The starting design is a 67-residue minibinder that lays two helices against an acylphosphatase from Lactobacillales. This document describes computed structures and computed effects on binding, and nothing in it has been measured.

Target sequence: MRKKLVFHGKLSEGGVKYVAQRYAMQFHLTGVSSRGPEGTVVAEVQGNEDAIDQFKKKMAAGNQFFSVDKIDEETIPEIDEKMFRIG

Starting design: DNYTLEEKVQLQLQEVQPKIEKVFKEKGVPDDIIFKVQVALVFAKDKIGSQEKFLKFLQKINKFLSQ

Binder helix 1 runs along the target's strand at F84 to I86, touches M83 just before it, and crosses the target helix bearing Y18, Q21, R22 and M25. Binder helix 2 covers the start of that same helix, around target G14 and G15, and reaches the loop residue F65. Each design below is made from the working design, the best one so far, and compared with it.

The first edit is Q17W, in helix 1, where the glutamine rests against target Y18. Versus the working design, the Q17W variant is predicted to be the weaker binder. No reliable bound structure emerges, so the effect of the larger ring cannot be traced, and the edit is dropped.

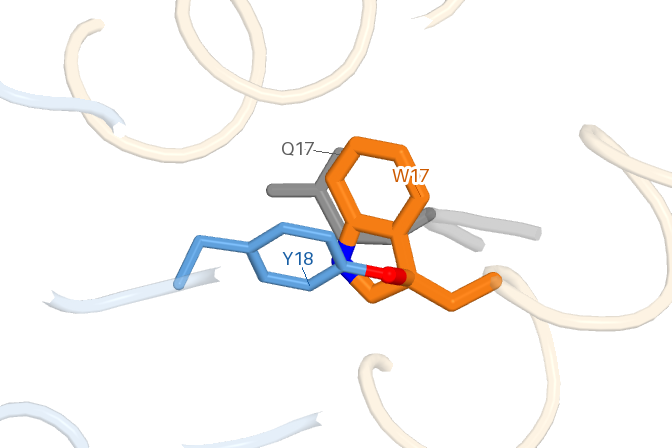
Q17W beside target Y18, with the old side chain gray, the new one orange and target residues blue. The close-ups each come from a single predicted structure, whose polar contacts are dashed; the text follows the consensus of the predictions, so the two can differ.

E6D shortens an acidic side chain in helix 1 that only grazes target R85 and I86. For the E6D variant, predicted affinity stays about level. D6 forms a salt bridge with R85, and binder V42 picks up target Y18, but an exposed ion pair may earn little once the cost of shedding water is paid. The working design is unchanged.

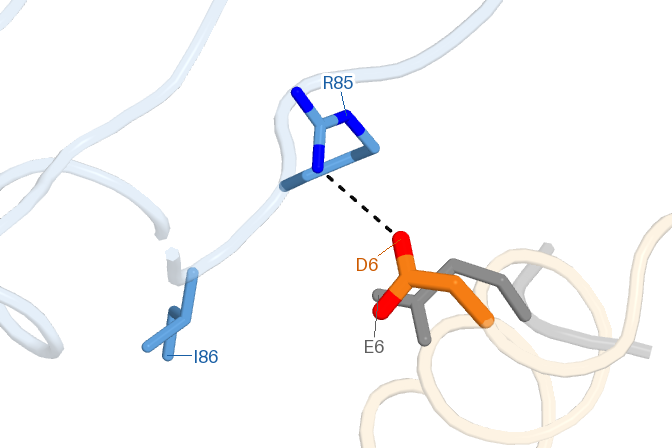
E6D with target R85 and I86.

The next design combines D31E, V42A and K45Q in helix 2. D31 brushes target Q64 and F65, V42 sits against target G14 and I86, and K45 just reaches I86. Our model estimates that the trio diminishes binding. E31 and Q45 hold no lasting contact, and A42 only skims target Y18 and I86. Lost nonpolar packing at position 42 is a plausible cause, though the edits cannot be separated. None is kept.

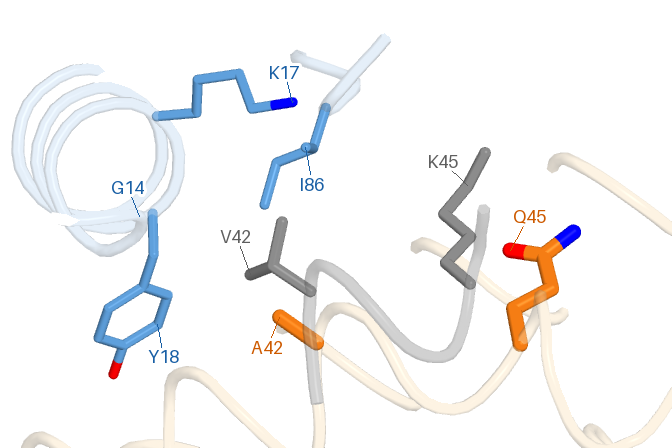
V42A and K45Q with target G14, K17, Y18 and I86.

D32A, F35A and V42I also fall in helix 2. D32 leans on target F65, F35 lies among target G15, V19 and F65, and V42 covers target G14 and I86. In this variant, predicted recognition of the target is poorer, and its placement is uncertain. Removing the phenyl ring could leave a hollow, but either companion edit may contribute. All three are discarded.

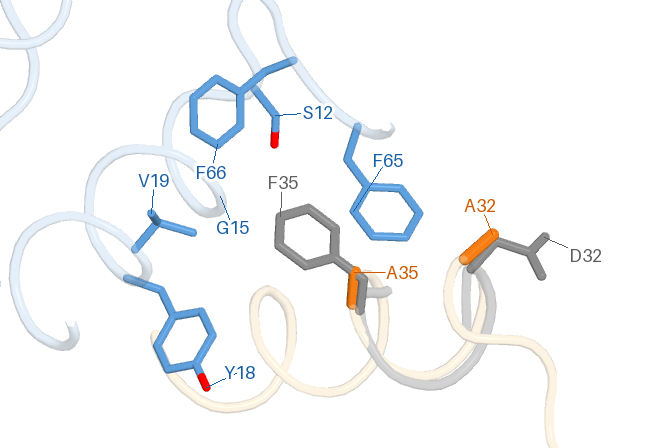
F35A and D32A, laid onto the earlier design's pose, with target S12, G15, Y18, V19, F65 and F66.

E7F, E21D and D31S replace three acidic residues. In helix 1, E7 pairs with target K82 and touches M83, while E21 pairs with target R22; D31 lies at the edge of helix 2's contact. With these edits, the modelled complex seems far more loosely bound. It has no dependable pose, and the edits are dropped. One salt bridge is removed and another is left to a shorter side chain, which together may explain the loss.

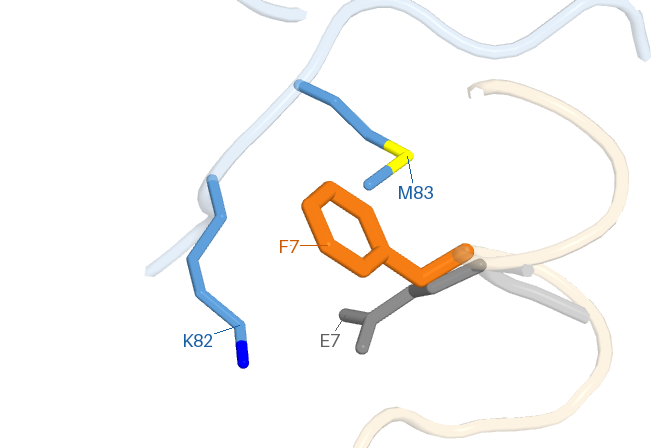
E7F, laid onto the earlier design's pose, with target K82 and M83.

N2V, E6K and L11Q alter the binder's opening loop and helix 1. N2 lightly touches target K82, E6 lies near target R85, and L11 rests on target M83. The resulting complex is predicted to bind less tightly than the working design. Its geometry is unresolved, but a lysine near arginine and a polar amide against methionine are both reasonable suspects. The working design stands.

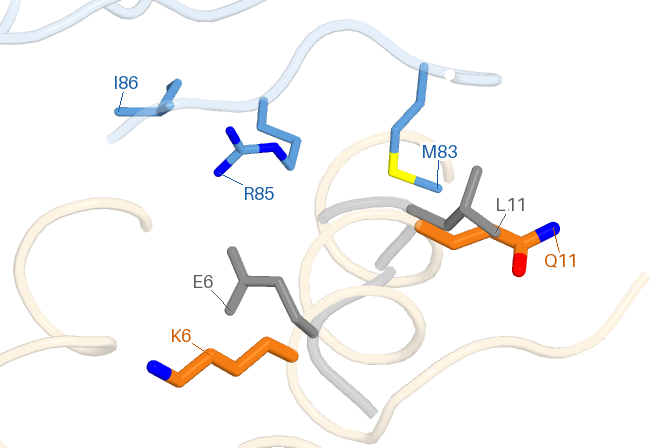
L11Q and E6K with target M83, R85 and I86.

Q10F, Q17L and Q38A exchange three glutamines for nonpolar residues. Q10, in helix 1, hydrogen-bonds to target Q21 and the I86 backbone while packing against M83, R85 and I86. Q17 and helix 2's Q38 both touch target Y18, Q38 with a hydrogen bond. Versus the working design, this variant is predicted to be much the weaker binder, and it is set aside. No convincing pose is found. The new side chains cannot make those hydrogen bonds, which may leave polar target groups without partners.

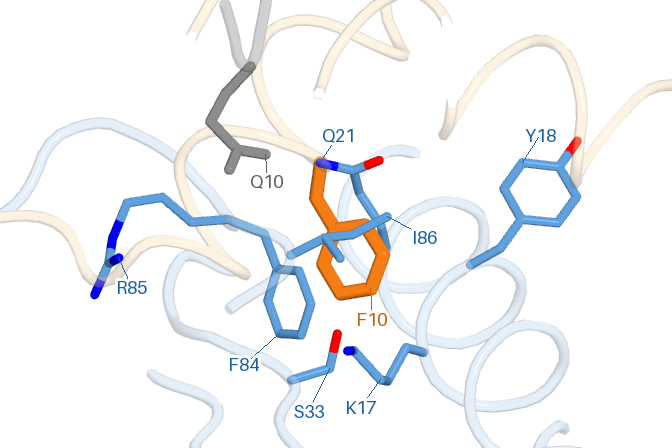
Q10F, laid onto the earlier design's pose, with target K17, Y18, Q21, S33, F84, R85 and I86.

F43Q replaces a helix 2 ring that lies on target G14. For the F43Q variant, computed affinity is roughly unchanged. Q43 makes no persistent contact, so the ring probably adds little, perhaps because binder V39 and V42 already cover that glycine. The working design keeps F43.

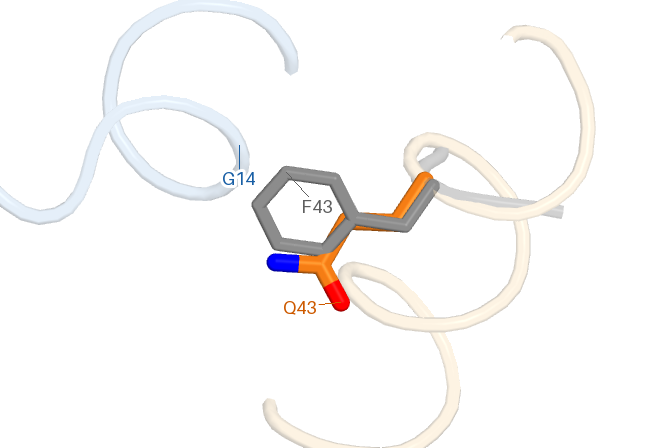
F43Q with target G14.

E6R, Q38D and D46Y each change a charge. E6 is near target R85, Q38 bonds to target Y18, and D46, in helix 2, grazes target K17 and G87. Our model estimates that these edits greatly diminish binding, and it cannot place the binder with confidence. Taking acids away from two basic target residues could be costly, as could a new charge against Y18. They are not carried forward.

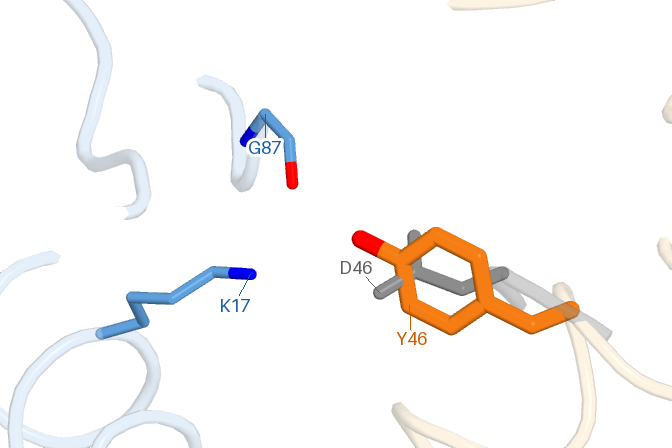
D46Y, laid onto the earlier design's pose, with target K17 and G87.

F35L acts alone on the helix 2 ring that meets target G15, V19 and F65. In the F35L variant, predicted recognition is poorer. Leucine touches target Y18 and F65 but no longer G15 or V19. Binder V39 and V42 gain contacts, while the distant E7 loses target K82 and M83. The smaller side chain likely fills the site less well and lets the binder shift, so F35 stays.

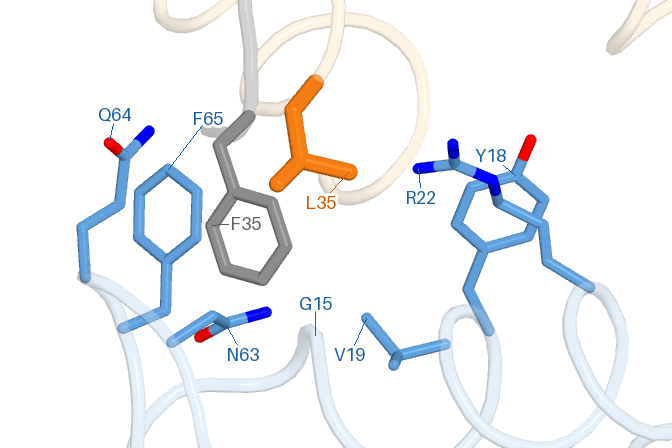
F35L with target G15, Y18, V19, R22, N63, Q64 and F65.

Q10N removes one methylene from the helix 1 amide that links target Q21 to the I86 backbone. With Q10N, the modelled complex seems more tightly bound. N10 preserves both hydrogen bonds and the packing on M83 and R85, giving up only the packing on I86. Binder Y3 now meets target K82, and binder E6 settles against R85. A shorter link may draw this end of the helix closer to the target. This becomes the working design.

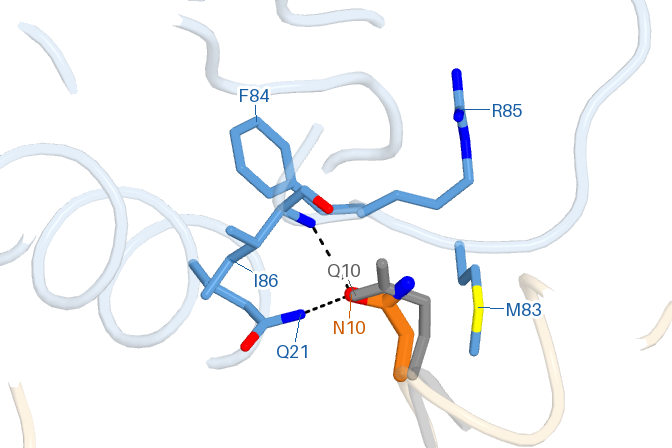
Q10N with target Q21, M83, F84, R85 and I86.

Q17W is now tried alongside N10, with Q17 still resting on target Y18. The complex is predicted to bind far less tightly than the working design. It has no trustworthy pose from which to read a cause, and Q17 is retained.

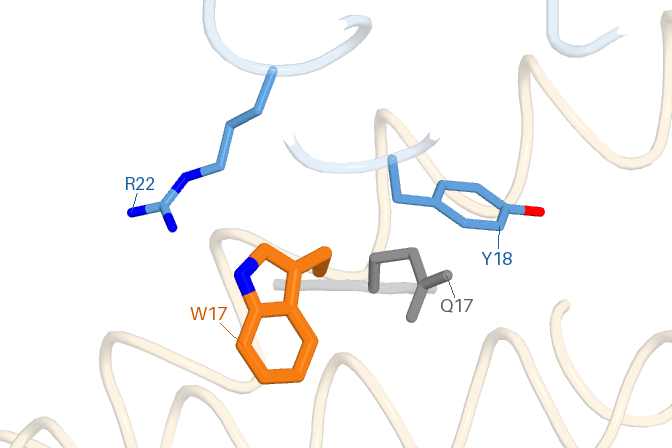
Q17W with target Y18 and R22.

Q14E, D32A and K45Q come next. Q14, in helix 1, packs against target Q21 and M25, D32 touches target F65, and K45 now hydrogen-bonds to the target's I86 backbone. Versus the working design, this variant is expected to be a much weaker binder. Its pose is unsettled. Burying a charge beside methionine could be expensive, though the other two edits may also cost contacts. All are dropped.

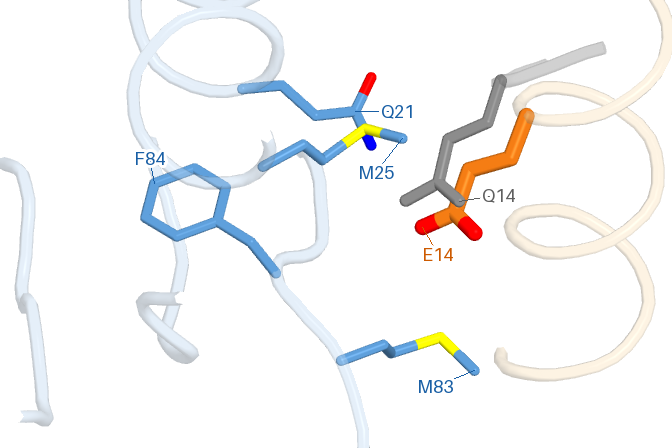
Q14E with target Q21, M25, M83 and F84.

N10Q, D31E and Q38G change the link between target Q21 and I86, the slight contact with target Q64 and F65, and a hydrogen bond to target Y18, respectively. For this variant, predicted affinity falls. Q10 keeps its bond to the I86 backbone but misses Q21, E31 has no stable partner, and G38 hardly reaches Y18. Binder E6 also loses target R85, and fresh contacts from binder Q17, E21 and K36 apparently do not compensate. This fits a preference for N10, although glycine may also destabilize helix 2. The working design stands.

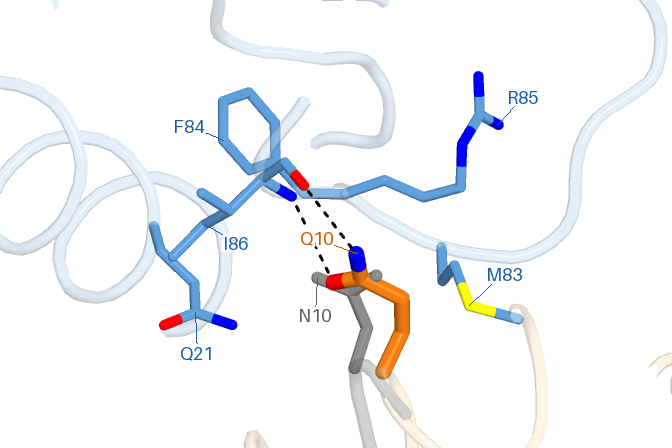
N10Q with target Q21, M83, F84, R85 and I86.

E6D is tried in the N10 setting, where E6 both packs against target R85 and forms a salt bridge with it. Our model estimates that E6D boosts binding. D6 keeps the salt bridge without the packing, so the contacts alone do not explain the gain. Since the same edit was neutral alongside Q10, the shorter acid may suit the spacing set by N10. It joins the working design.

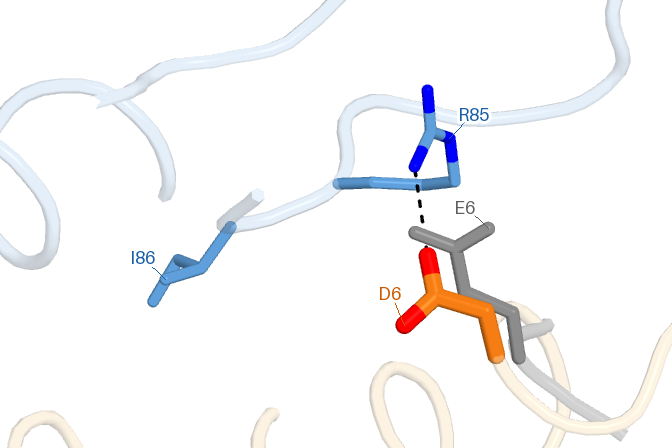
E6D with target R85 and I86.

With D6 and N10 in place, Q17W again replaces the glutamine on target Y18. In this variant, predicted recognition is far poorer. No credible arrangement of the complex appears, leaving the reason open, and the edit is not adopted.

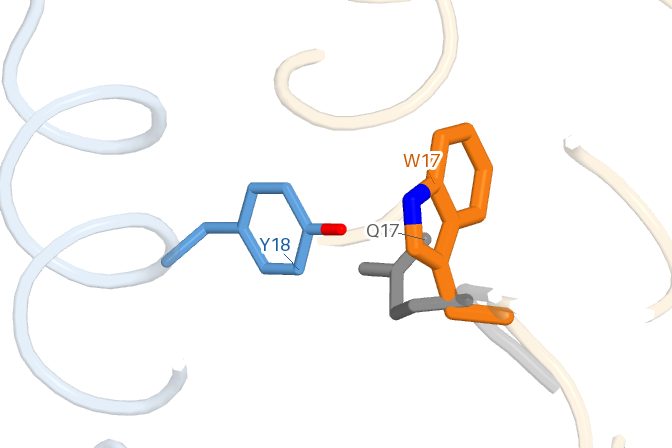
Q17W, laid onto the earlier design's pose, with target Y18.

N10D, E21Q and K45Q each swap an amide and a charged group. N10 bonds to target Q21 and the I86 backbone, binder E21 pairs with target R22, and K45 also bonds to the I86 backbone. With these edits, the modelled complex seems much more loosely bound and lacks a well-defined pose. Aspartate cannot donate hydrogen bonds as asparagine does, and glutamine cannot form a salt bridge, so several losses may add up. None is kept.

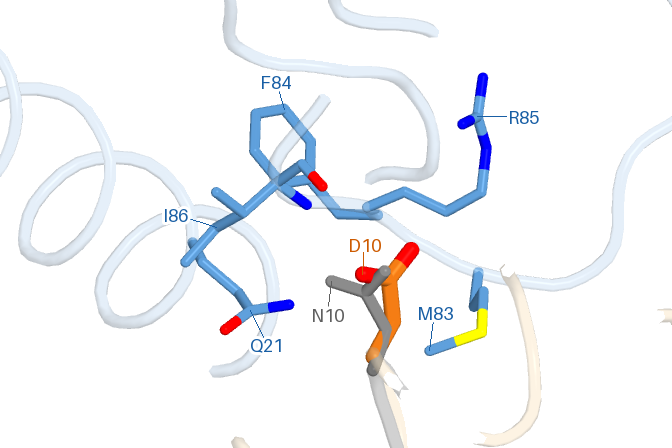
N10D, laid onto the earlier design's pose, with target Q21, M83, F84, R85 and I86.

N2V, Q14L and Q17W are made together. The backbone of N2 bonds to target K82, Q14 packs against target Q21 and M25 and bonds to the F84 backbone, and Q17 touches target Y18. The complex is predicted to bind more tightly than the working design, and all three edits are carried forward. V2 has no regular contact, and L14 keeps the packing without the hydrogen bond. W17 spans target Y18 and R22 and hydrogen-bonds to target Q21. Binder K36 gains target F65, while N10 loses M83.

Q17W alone scored poorly in this same background, so its effect depends on one or both companions. Leucine, one helical turn away, may help the ring settle into a continuous nonpolar patch, but no variant isolates its role.

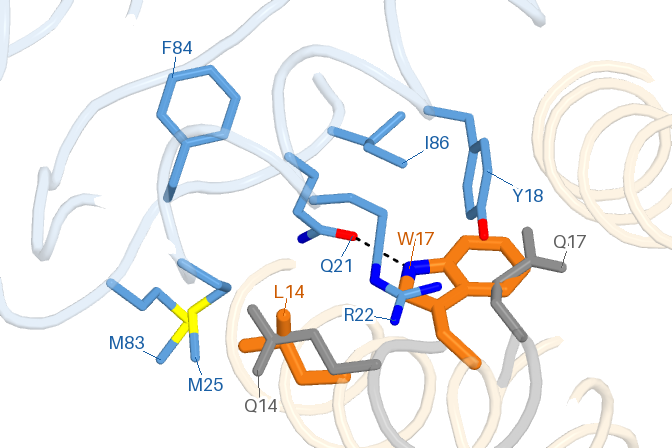
Q14L and Q17W with target Y18, Q21, R22, M25, M83, F84 and I86.

D6E lengthens the helix 1 acid that pairs with target R85. Versus the working design, the D6E variant is predicted to be by far the weaker binder. Without a reliable pose, the size of the effect is unexplained, but its direction agrees with the earlier preference for aspartate alongside N10. D6 stays.

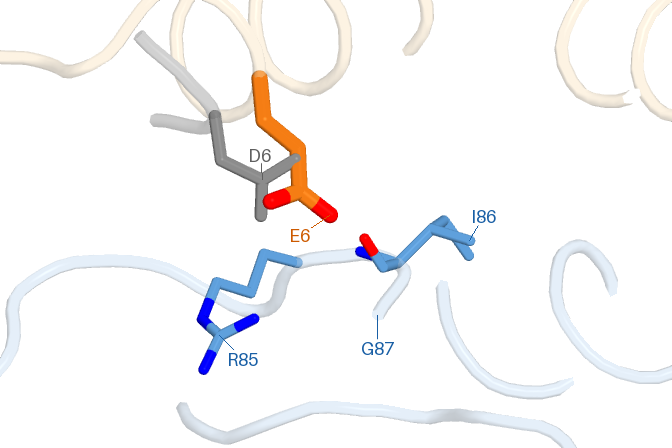
D6E with target R85, I86 and G87.

The best design overall carries N2V, E6D, Q10N, Q14L and Q17W. It is predicted to bind far better than the starting design, and its interface is modelled with confidence.

Final design: DVYTLDEKVNLQLLEVWPKIEKVFKEKGVPDDIIFKVQVALVFAKDKIGSQEKFLKFLQKINKFLSQ

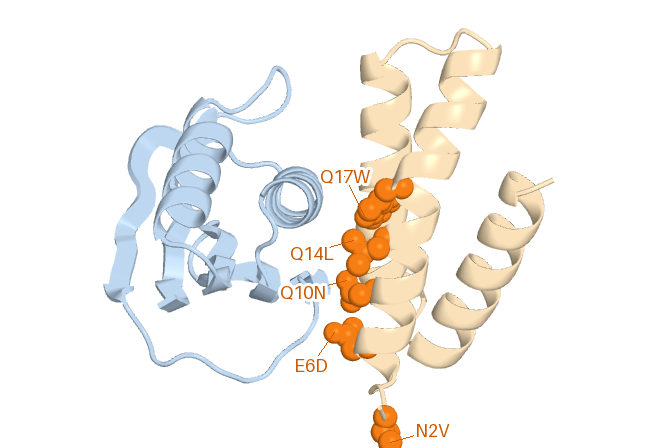
The whole final complex, with the target pale blue, the binder pale orange and side chains that differ from the start as orange spheres.

For this target, the predictions favor short polar side chains along the strand: asparagine at binder position 10 to link target Q21 with the I86 backbone and, alongside it, aspartate at position 6 to pair with target R85. Against the target helix they favor L14 on M25 and W17 across Y18 and R22, a pair supported only as a set with V2. They favor phenylalanine over leucine at position 35, among target G15, Y18, V19 and F65.

The best design also keeps Y3, E7 and L11 on target M83, Q38 on target Y18, small nonpolar V39 and V42 over target G14, and acidic E21 and D46 opposite target R22 and K17. Where these were edited, it was only in groups, so their individual worth is less certain. Position 43 tolerates glutamine. The predictions argue against adding W17 alone, shrinking F35, or lengthening D6 once N10 is present. More tentatively, they disfavor positive charge facing target R85, an acid at position 10, 14 or 38, and removing the hydrogen-bonding groups at positions 10 and 38.